# A minibinder against a Sphingobacteriaceae nuclear transport factor 2 family protein

The starting design was a helical minibinder of 66 residues, lying across the strands of a nuclear transport factor 2 family protein from Sphingobacteriaceae. Nothing was measured experimentally; all structures and binding effects are computational predictions.

Target sequence: MKKFSSLILIALLFAACQNKEAKTADTGSADSTKYPYTIKNAQAWEMNNDSKNALTAMTLIKAFENLDTAGMSKILTDSVWFNLDGYKFKGTKTQFLNEIQTEFAKMSGFKIEMEDMESVINKDKSEEWVSLWYTQVSTTKDGKSDTVRLFNDIKLKDGKVSGLSEYAQHPMKK

Starting binder: MFDDYDKLTPAGQYRYDRAMSSSDPSLAALFEEMLRAALAGYDDSADDIGYAFGEAYLEYKRALRR

Computed backbone of the complex, before any changes:
Amino acid sequence: MKKFSSLILIALLFAACQNKEAKTADTGSADSTKYPYTIKNAQAWEMNNDSKNALTAMTLIKAFENLDTAGMSKILTDSVWFNLDGYKFKGTKTQFLNEIQTEFAKMSGFKIEMEDMESVINKDKSEEWVSLWYTQVSTTKDGKSDTVRLFNDIKLKDGKVSGLSEYAQHPMKK
Amino acid sequence: MFDDYDKLTPAGQYRYDRAMSSSDPSLAALFEEMLRAALAGYDDSADDIGYAFGEAYLEYKRALRR
Repeated sequence: MKKFSSLILIALLFAACQNKEAKTADTGSADSTKYPYTIKNAQAWEMNNDSKNALTAMTLIKAFENLDTAGMSKILTDSVWFNLDGYKFKGTKTQFLNEIQTEFAKMSGFKIEMEDMESVINKDKSEEWVSLWYTQVSTTKDGKSDTVRLFNDIKLKDGKVSGLSEYAQHPMKK
Repeated sequence: MFDDYDKLTPAGQYRYDRAMSSSDPSLAALFEEMLRAALAGYDDSADDIGYAFGEAYLEYKRALRR
């Protein structure tokens, strides 16, 4: 299948935060003015100083690197979404992991080098996200290897990963 | 305004707004230049835009740390 071949090159992809560095820009001067309207989403975000979400997101990526779908299952919520460099999935984690197992059967391994991370949260904790920047080397069982730079935005919900957007570096056009 | 803002994740939109509202205007200018340069090298698909944003924001983060 074309999608499985693309997914092999990109499923070697998985698909992306921070400490509290820009607090001053987003939280400003702690504005105490009583406005006549509620301002939805006005500067409600901050860097997440708690490392739990970053650890959870990286644990998912490590389980993928180790071909460990059981480990991935422990990290995922029951319902998940994935946007993997053009491939879109929405469904149960079991449905998603069944596809991943098919792709893992074709693989001899992955090697991931983590370049950077940033964890962010909004103040009511309805939006918790971890961004990861990393390089992935993938090797198929026939010995072919591929290397790709990846950017991930990973959504956390109640201590688990509920969704992930992944963007891969493509050849630049001239 | 960045034409493809609505293609970013909620966290990406926050990061764009944070970089562009930096109290140091040279950092905001750096981010805008890096984003423009990265976008010029790719197609305007949502996937290429997402990667270009991630690349530009990573450079902004590095400048912020120095």

Residues belong to the binder unless identified as the target's. On helix 1, P10, A11 and Y14 covered a hydrophobic patch formed by target W45, M47, V120 and W129, while R15 made salt bridges to target E118 and D153. On helix 2, G41 hydrogen-bonded to target K173, backbone to backbone.

Along helix 3, Y51 lay against target R149 and Y167, and Y57 and L58 against target W133. Farther on, K61, R62 and R65 met the acidic target residues E115, D116 and E118. Each step mutated the baseline, meaning the best design up to that point, and was compared with it.

## Step 1: A11->P, G12->S, D47->S

A11 rested on target W129, and G12 grazed target D153. D47 hydrogen-bonded to the backbone of target G86 but sat beside another carboxylate, target D85. Predicted binding was improved, and all three mutations entered the baseline.

P11 touched target W129 and D153, S12 made only light contact, and S47 hydrogen-bonded to the target backbone at D85 and G86. R18 exchanged its packing on target M47 for a salt bridge to target E118. Serine probably relieved charge repulsion at position 47, and proline may have steadied the first turn of helix 1, although their contributions were not separated.

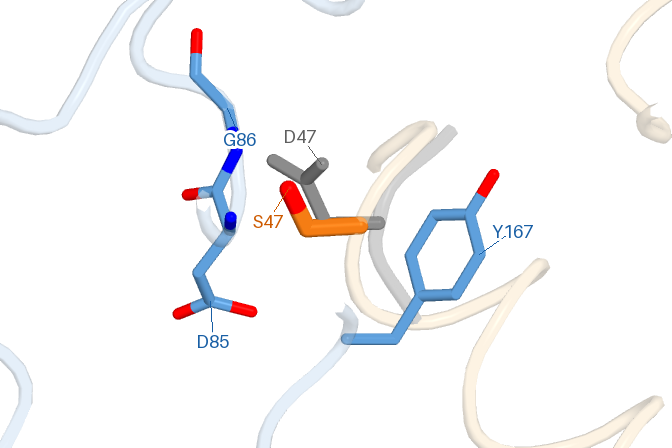
D47->S with target D85, G86 and Y167, showing the old side chain in gray, the new in orange and target residues in blue. Each close-up shows one of several predicted models, with close polar atoms joined by dashes; the text counts only contacts that most of the models share.

## Step 2: P11->L, S12->R, G54->M

P11 lay against target W129 and D153, S12 brushed target F151 and D153, and the G54 backbone hydrogen-bonded to target W133. The mutations greatly reduced predicted binding, so the baseline stood.

The variant could not be placed reliably on the target. Larger side chains may have crowded these close approaches.

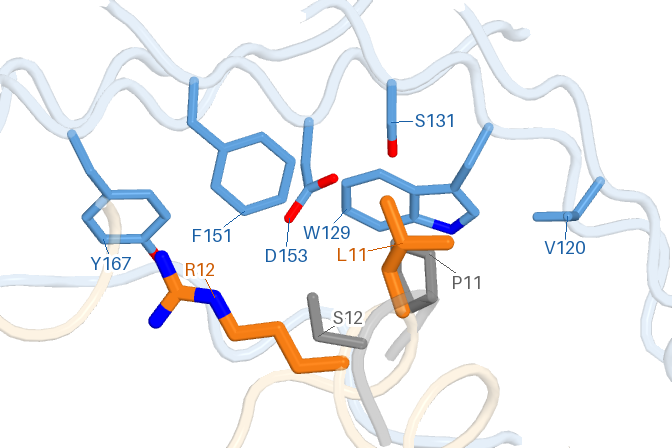
P11->L and S12->R overlaid on the earlier pose, with target W129, F151 and D153.

## Step 3: T9->L, G50->M, Y57->H

T9 hydrogen-bonded to target D153, and G50 skimmed target F151 and Y167. Y57 leaned on target W133 and hydrogen-bonded to target E118. Predicted binding was again sharply reduced, and the mutations were dropped.

No dependable bound structure emerged. Loss of the threonine hydroxyl and the shorter reach of histidine were possible causes.

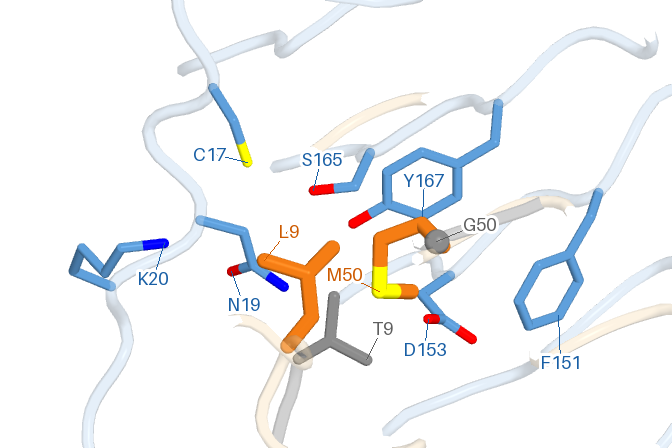
T9->L and G50->M overlaid on the earlier pose, with target F151, D153 and Y167.

## Step 4: P11->A, G54->A, L58->R

P11 contacted target W129 and D153, G54 bonded to target W133, and L58 covered target D116 and W133. With predicted binding strongly reduced, this variant was set aside.

R58 formed salt bridges to target E115 and D116 but also approached the positive target R149, which lost its hydrogen bond with Y51. A54 reached target F151, while A11 no longer touched target D153. The new ion pairs may not have repaid the repulsion and lost contacts.

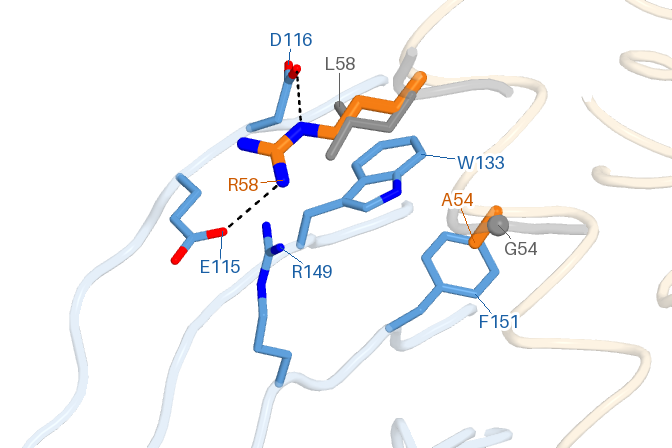
L58->R and G54->A with target E115, D116, W133, R149 and F151.

## Step 5: T9->G, P11->A, K61->R

T9 and P11 both touched target D153, and K61 paired with target D116 and E118. Predicted binding was much reduced, leaving the baseline in place.

The binder's position became uncertain. Glycine removed a hydroxyl and, together with the loss of proline, may have loosened the entry to helix 1.

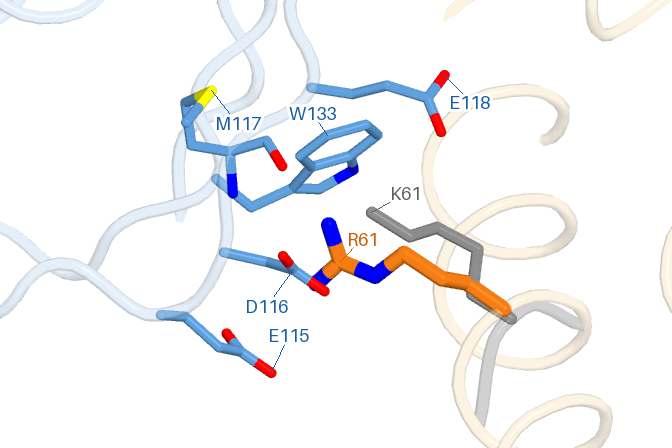
K61->R overlaid on the earlier pose, with target D116, M117 and E118.

## Step 6: D43->T, E55->I, K61->R

D43 rested against target K173, E55 lightly touched target W133, R149 and Q169, and K61 bridged target D116 and E118. This combination reduced predicted binding and was not kept.

The binder shifted. R61 preserved the salt bridges and I55 met target R149, but T43 found no lasting partner. R18 lost its bridge to target E118, and Y51 its hydrogen bond to target R149. The rearrangement seemingly cost more than it gained.

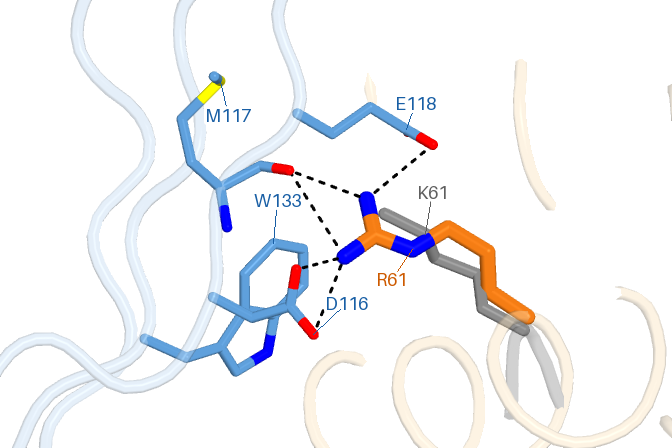
K61->R with target D116, M117, E118 and W133, the old binder overlaid on the new pose.

## Step 7: R62->D

In this baseline, R62 on helix 3 had no persistent contact with the target. Reversing its charge reduced predicted binding, so arginine stayed.

D62 had no steady partner either, and Y51 lost its hydrogen bond to target R149. Direct contacts did not explain the result, though added negative charge may have been unfavorable on a segment facing target E115 and D116.

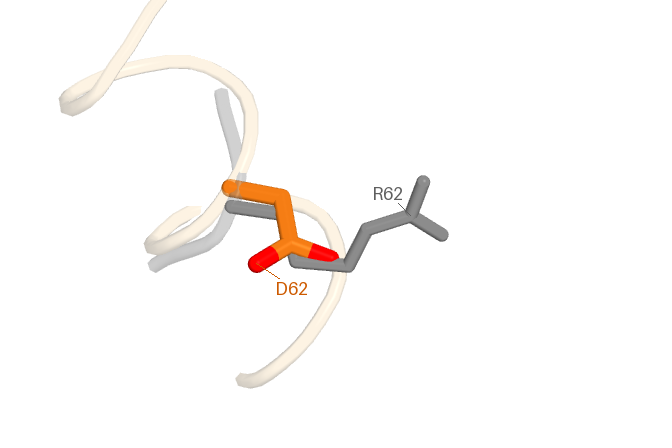
R62->D, with no target residue near enough to be drawn.

## Step 8: R18->Y

R18 extended from helix 1 to form a salt bridge with target E118. Predicted binding was greatly reduced by this single mutation, which was discarded.

Y18 did not engage the target consistently. Although S47 and Y51 gained contacts, Y14 left target V120, G41 lost its bond to target K173, and K61 its bridge to target D116. Arginine's long, flexible, positive side chain may have helped seat the whole binder.

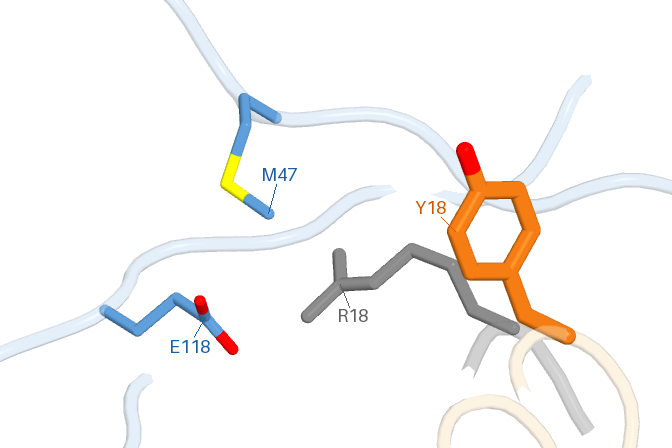
R18->Y with target M47 and E118.

## Step 9: Y14->F, R15->P, R18->N

Y14 lay on target W45 and V120. Both arginines paired with target E118, and R15 also bonded to target S131 and D153. The baseline was retained, as predicted binding was severely reduced.

There was no trustworthy complex to inspect. Proline lacks a backbone amide hydrogen and could have disrupted the middle of helix 1, compounding the loss of positive charge.

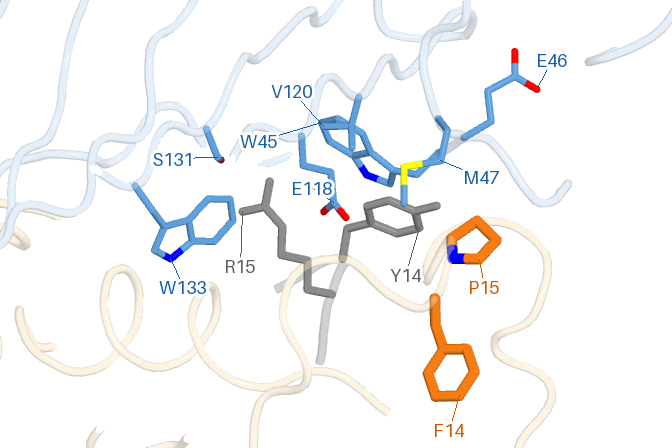
R15->P and Y14->F overlaid on the earlier pose, with target W45, E118, V120 and S131.

## Step 10: G41->L

G41, at the end of helix 2, shared a backbone hydrogen bond with target K173. Leucine sharply reduced predicted binding and was not adopted.

No well-defined binding mode remained. Glycine at a helix end often takes backbone angles that other residues tolerate poorly, so leucine may have distorted the turn or simply lacked room.

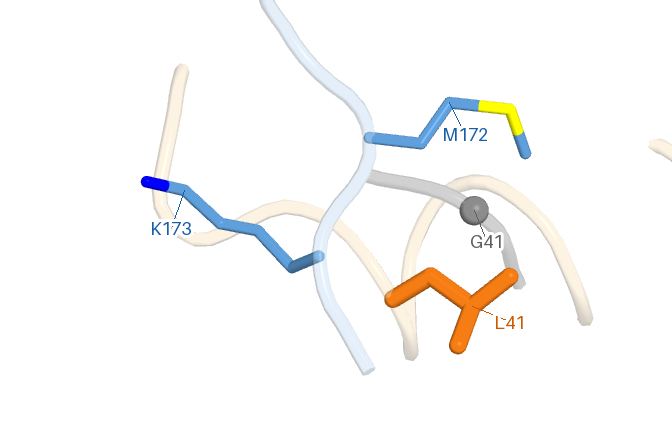
G41->L overlaid on the earlier pose, with target M172 and K173.

## Step 11: R15->Y, D48->L, G50->W

R15 linked target E118, S131 and D153, D48 hydrogen-bonded to target H170, and G50 grazed target F151 and Y167. Predicted binding was strongly reduced, and the baseline held.

Each new residue found a partner: Y15 met target E118, V120 and S131, L48 met target H170, and W50 met target Y167. However, the binder moved, and R18 and Y57 lost their polar bonds to target E118. The combined bulk probably did not fit the original seating.

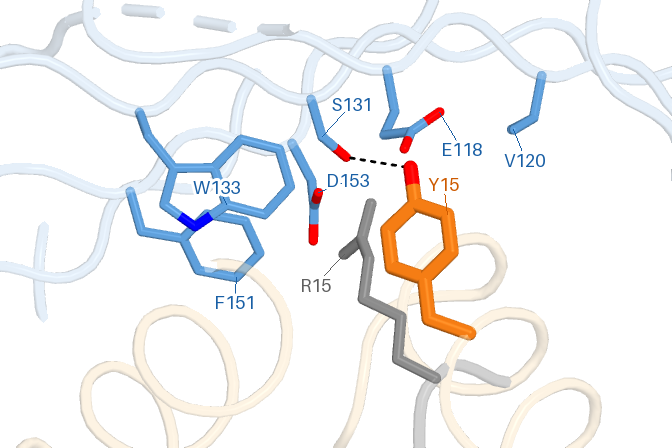
R15->Y with target E118, V120, S131 and D153.

## Step 12: P11->W, Y42->F, D48->T

P11 sat on target W129 and D153, while Y42 and D48 hydrogen-bonded to target Q169 and H170, respectively. These mutations left predicted binding much reduced and were not carried forward.

In a shifted complex, W11 spread over target W45, V120 and W129, while P10 lost target W45 and Y14 lost target V120. F42 gave up the tyrosine's hydrogen bond, although T48 bonded to the target backbone. Tryptophan may have displaced its neighbors from a patch they already covered.

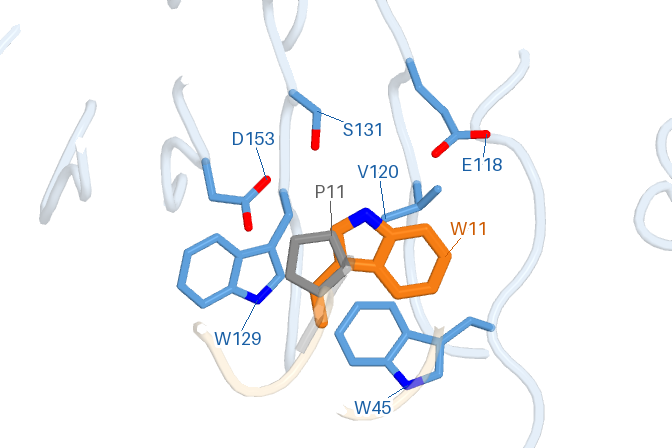
P11->W with target W45, V120 and W129.

## Step 13: E59->D

E59 on helix 3 made no sustained target contact. Shortening it improved predicted binding, and D59 joined the baseline.

D59 likewise had no stable partner, but Y51 gained packing against target F151. The effect was presumably indirect, and the contacts did not reveal how it arose.

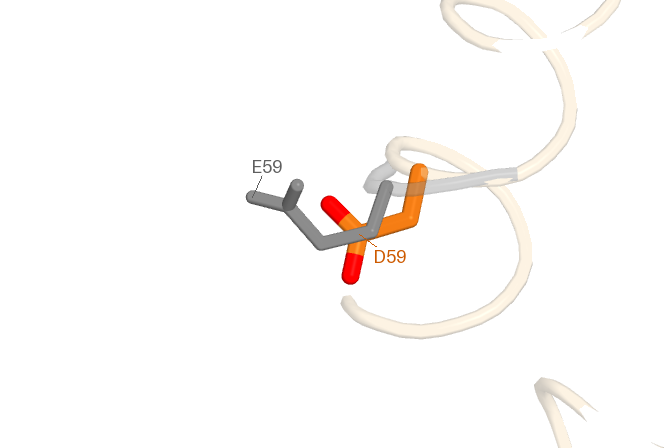
E59->D, with no target residue within drawing range.

## Step 14: R18->K, A40->L, Y42->R

R18 paired with target E118, A40 had no regular partner, and Y42 both touched and hydrogen-bonded to target Q169. Predicted binding was greatly reduced; none of the mutations was kept.

K18 lost steady contact, L40 only brushed target M172, and R42 bonded to the backbone of target H170. R62 replaced K61 in pairing with target D116. Positive charge alone may have been insufficient at position 18, but removing the Y42 ring could also have mattered.

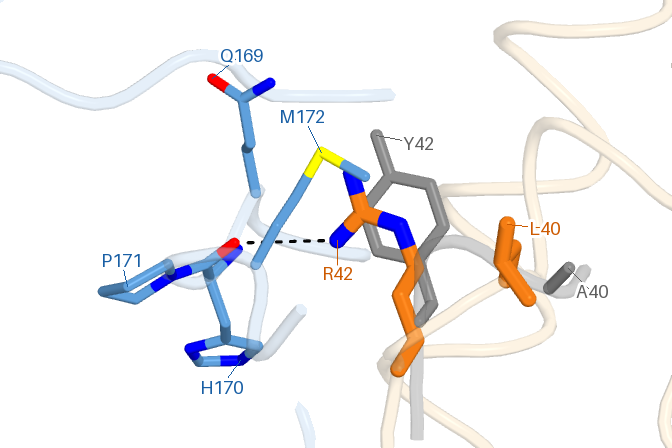
Y42->R and A40->L with target Q169, H170, P171 and M172.

## Step 15: Y57->R, R62->M, L64->R

Y57 contacted target E118 and W133. R62 now paired with target E115, close to target R149, while L64 had no lasting contact. The variant showed steeply reduced predicted binding and was dropped.

Its placement was too uncertain to assign contacts. Losing aromatic packing at position 57 and the salt bridge at position 62 offered a plausible explanation.

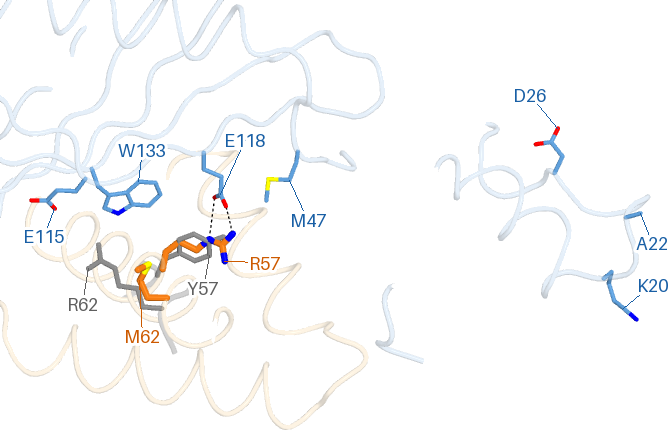
Y57->R and R62->M with target E115, E118 and W133.

## Step 16: T9->S, R15->L, G50->N

T9 hydrogen-bonded to target D153, R15 bonded to target E118, S131 and D153, and G50 scarcely reached target F151 and Y167. Predicted binding was improved, making this variant the baseline.

S9 preserved the hydrogen bond, L15 settled against target M47 and E118, and N50 against target Y167. Y14 and R18 regained contact with target M47. The added packing may have outweighed the loss of R15's polar network, since partly buried charges are costly to strip of water. Y51 and E55 also lost polar bonds to target R149, suggesting that these were dispensable.

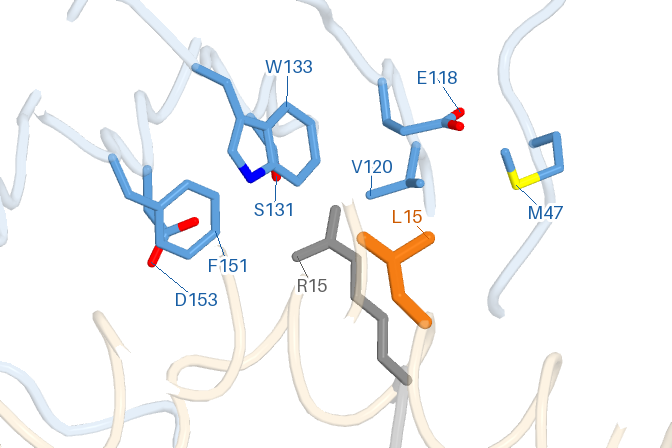
R15->L with target M47, E118, S131 and D153.

## The final design

The design from step 16 was the best overall. It carried T9->S, A11->P, G12->S, R15->L, D47->S, G50->N and E59->D. Its interface was confidently modelled, and predicted binding was greatly improved over the start.

Final binder: MFDDYDKLSPPSQYLYDRAMSSSDPSLAALFEEMLRAALAGYDDSASDINYAFGEAYLDYKRALRR

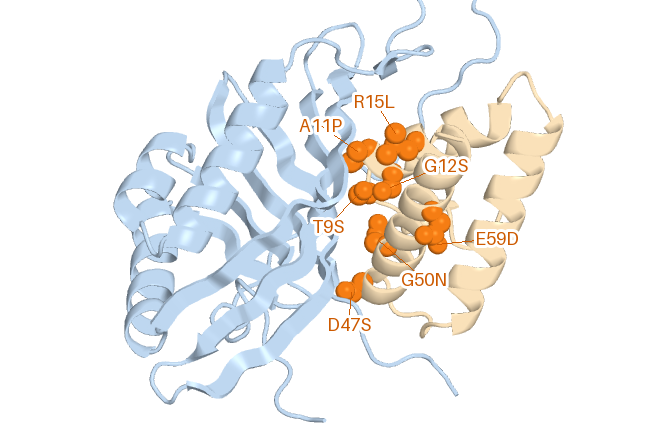
The final complex, with the target in pale blue, the binder in pale orange and side chains that differ from the start as orange spheres.

## What the target wants from a binder

The predictions favored nonpolar coverage of target W45, M47, V120 and W129 by P10, P11, Y14 and L15, preceded by a small hydroxyl residue at position 9 for target D153. Arginine was preferred at position 18. Its salt bridge to target E118 vanished in several poorer variants, yet in the final complex it rested on target M47, so that bridge alone probably did not explain the preference.

In the middle of the binder, the favored arrangement had glycine at position 41, tyrosine at 42 against target Q169 and M172, and a small, neutral hydrogen-bonding residue at 47 beside target D85. On helix 3, N50 and Y51 covered target Y167, while G54, Y57 and L58 surrounded target W133. Positive side chains at 61 and 62 complemented target E115, D116 and E118, and aspartate was preferred to glutamate at 59.

Single mutations argued against tyrosine at 18, leucine at 41 and aspartate at 62. Less conclusively, the combined mutations disfavored large residues at 11, 12, 50 and 54, proline at 15, replacement of Y57, and arginine at 58 near target R149. New contacts that came with a shift of the whole binder consistently accompanied reduced predicted binding.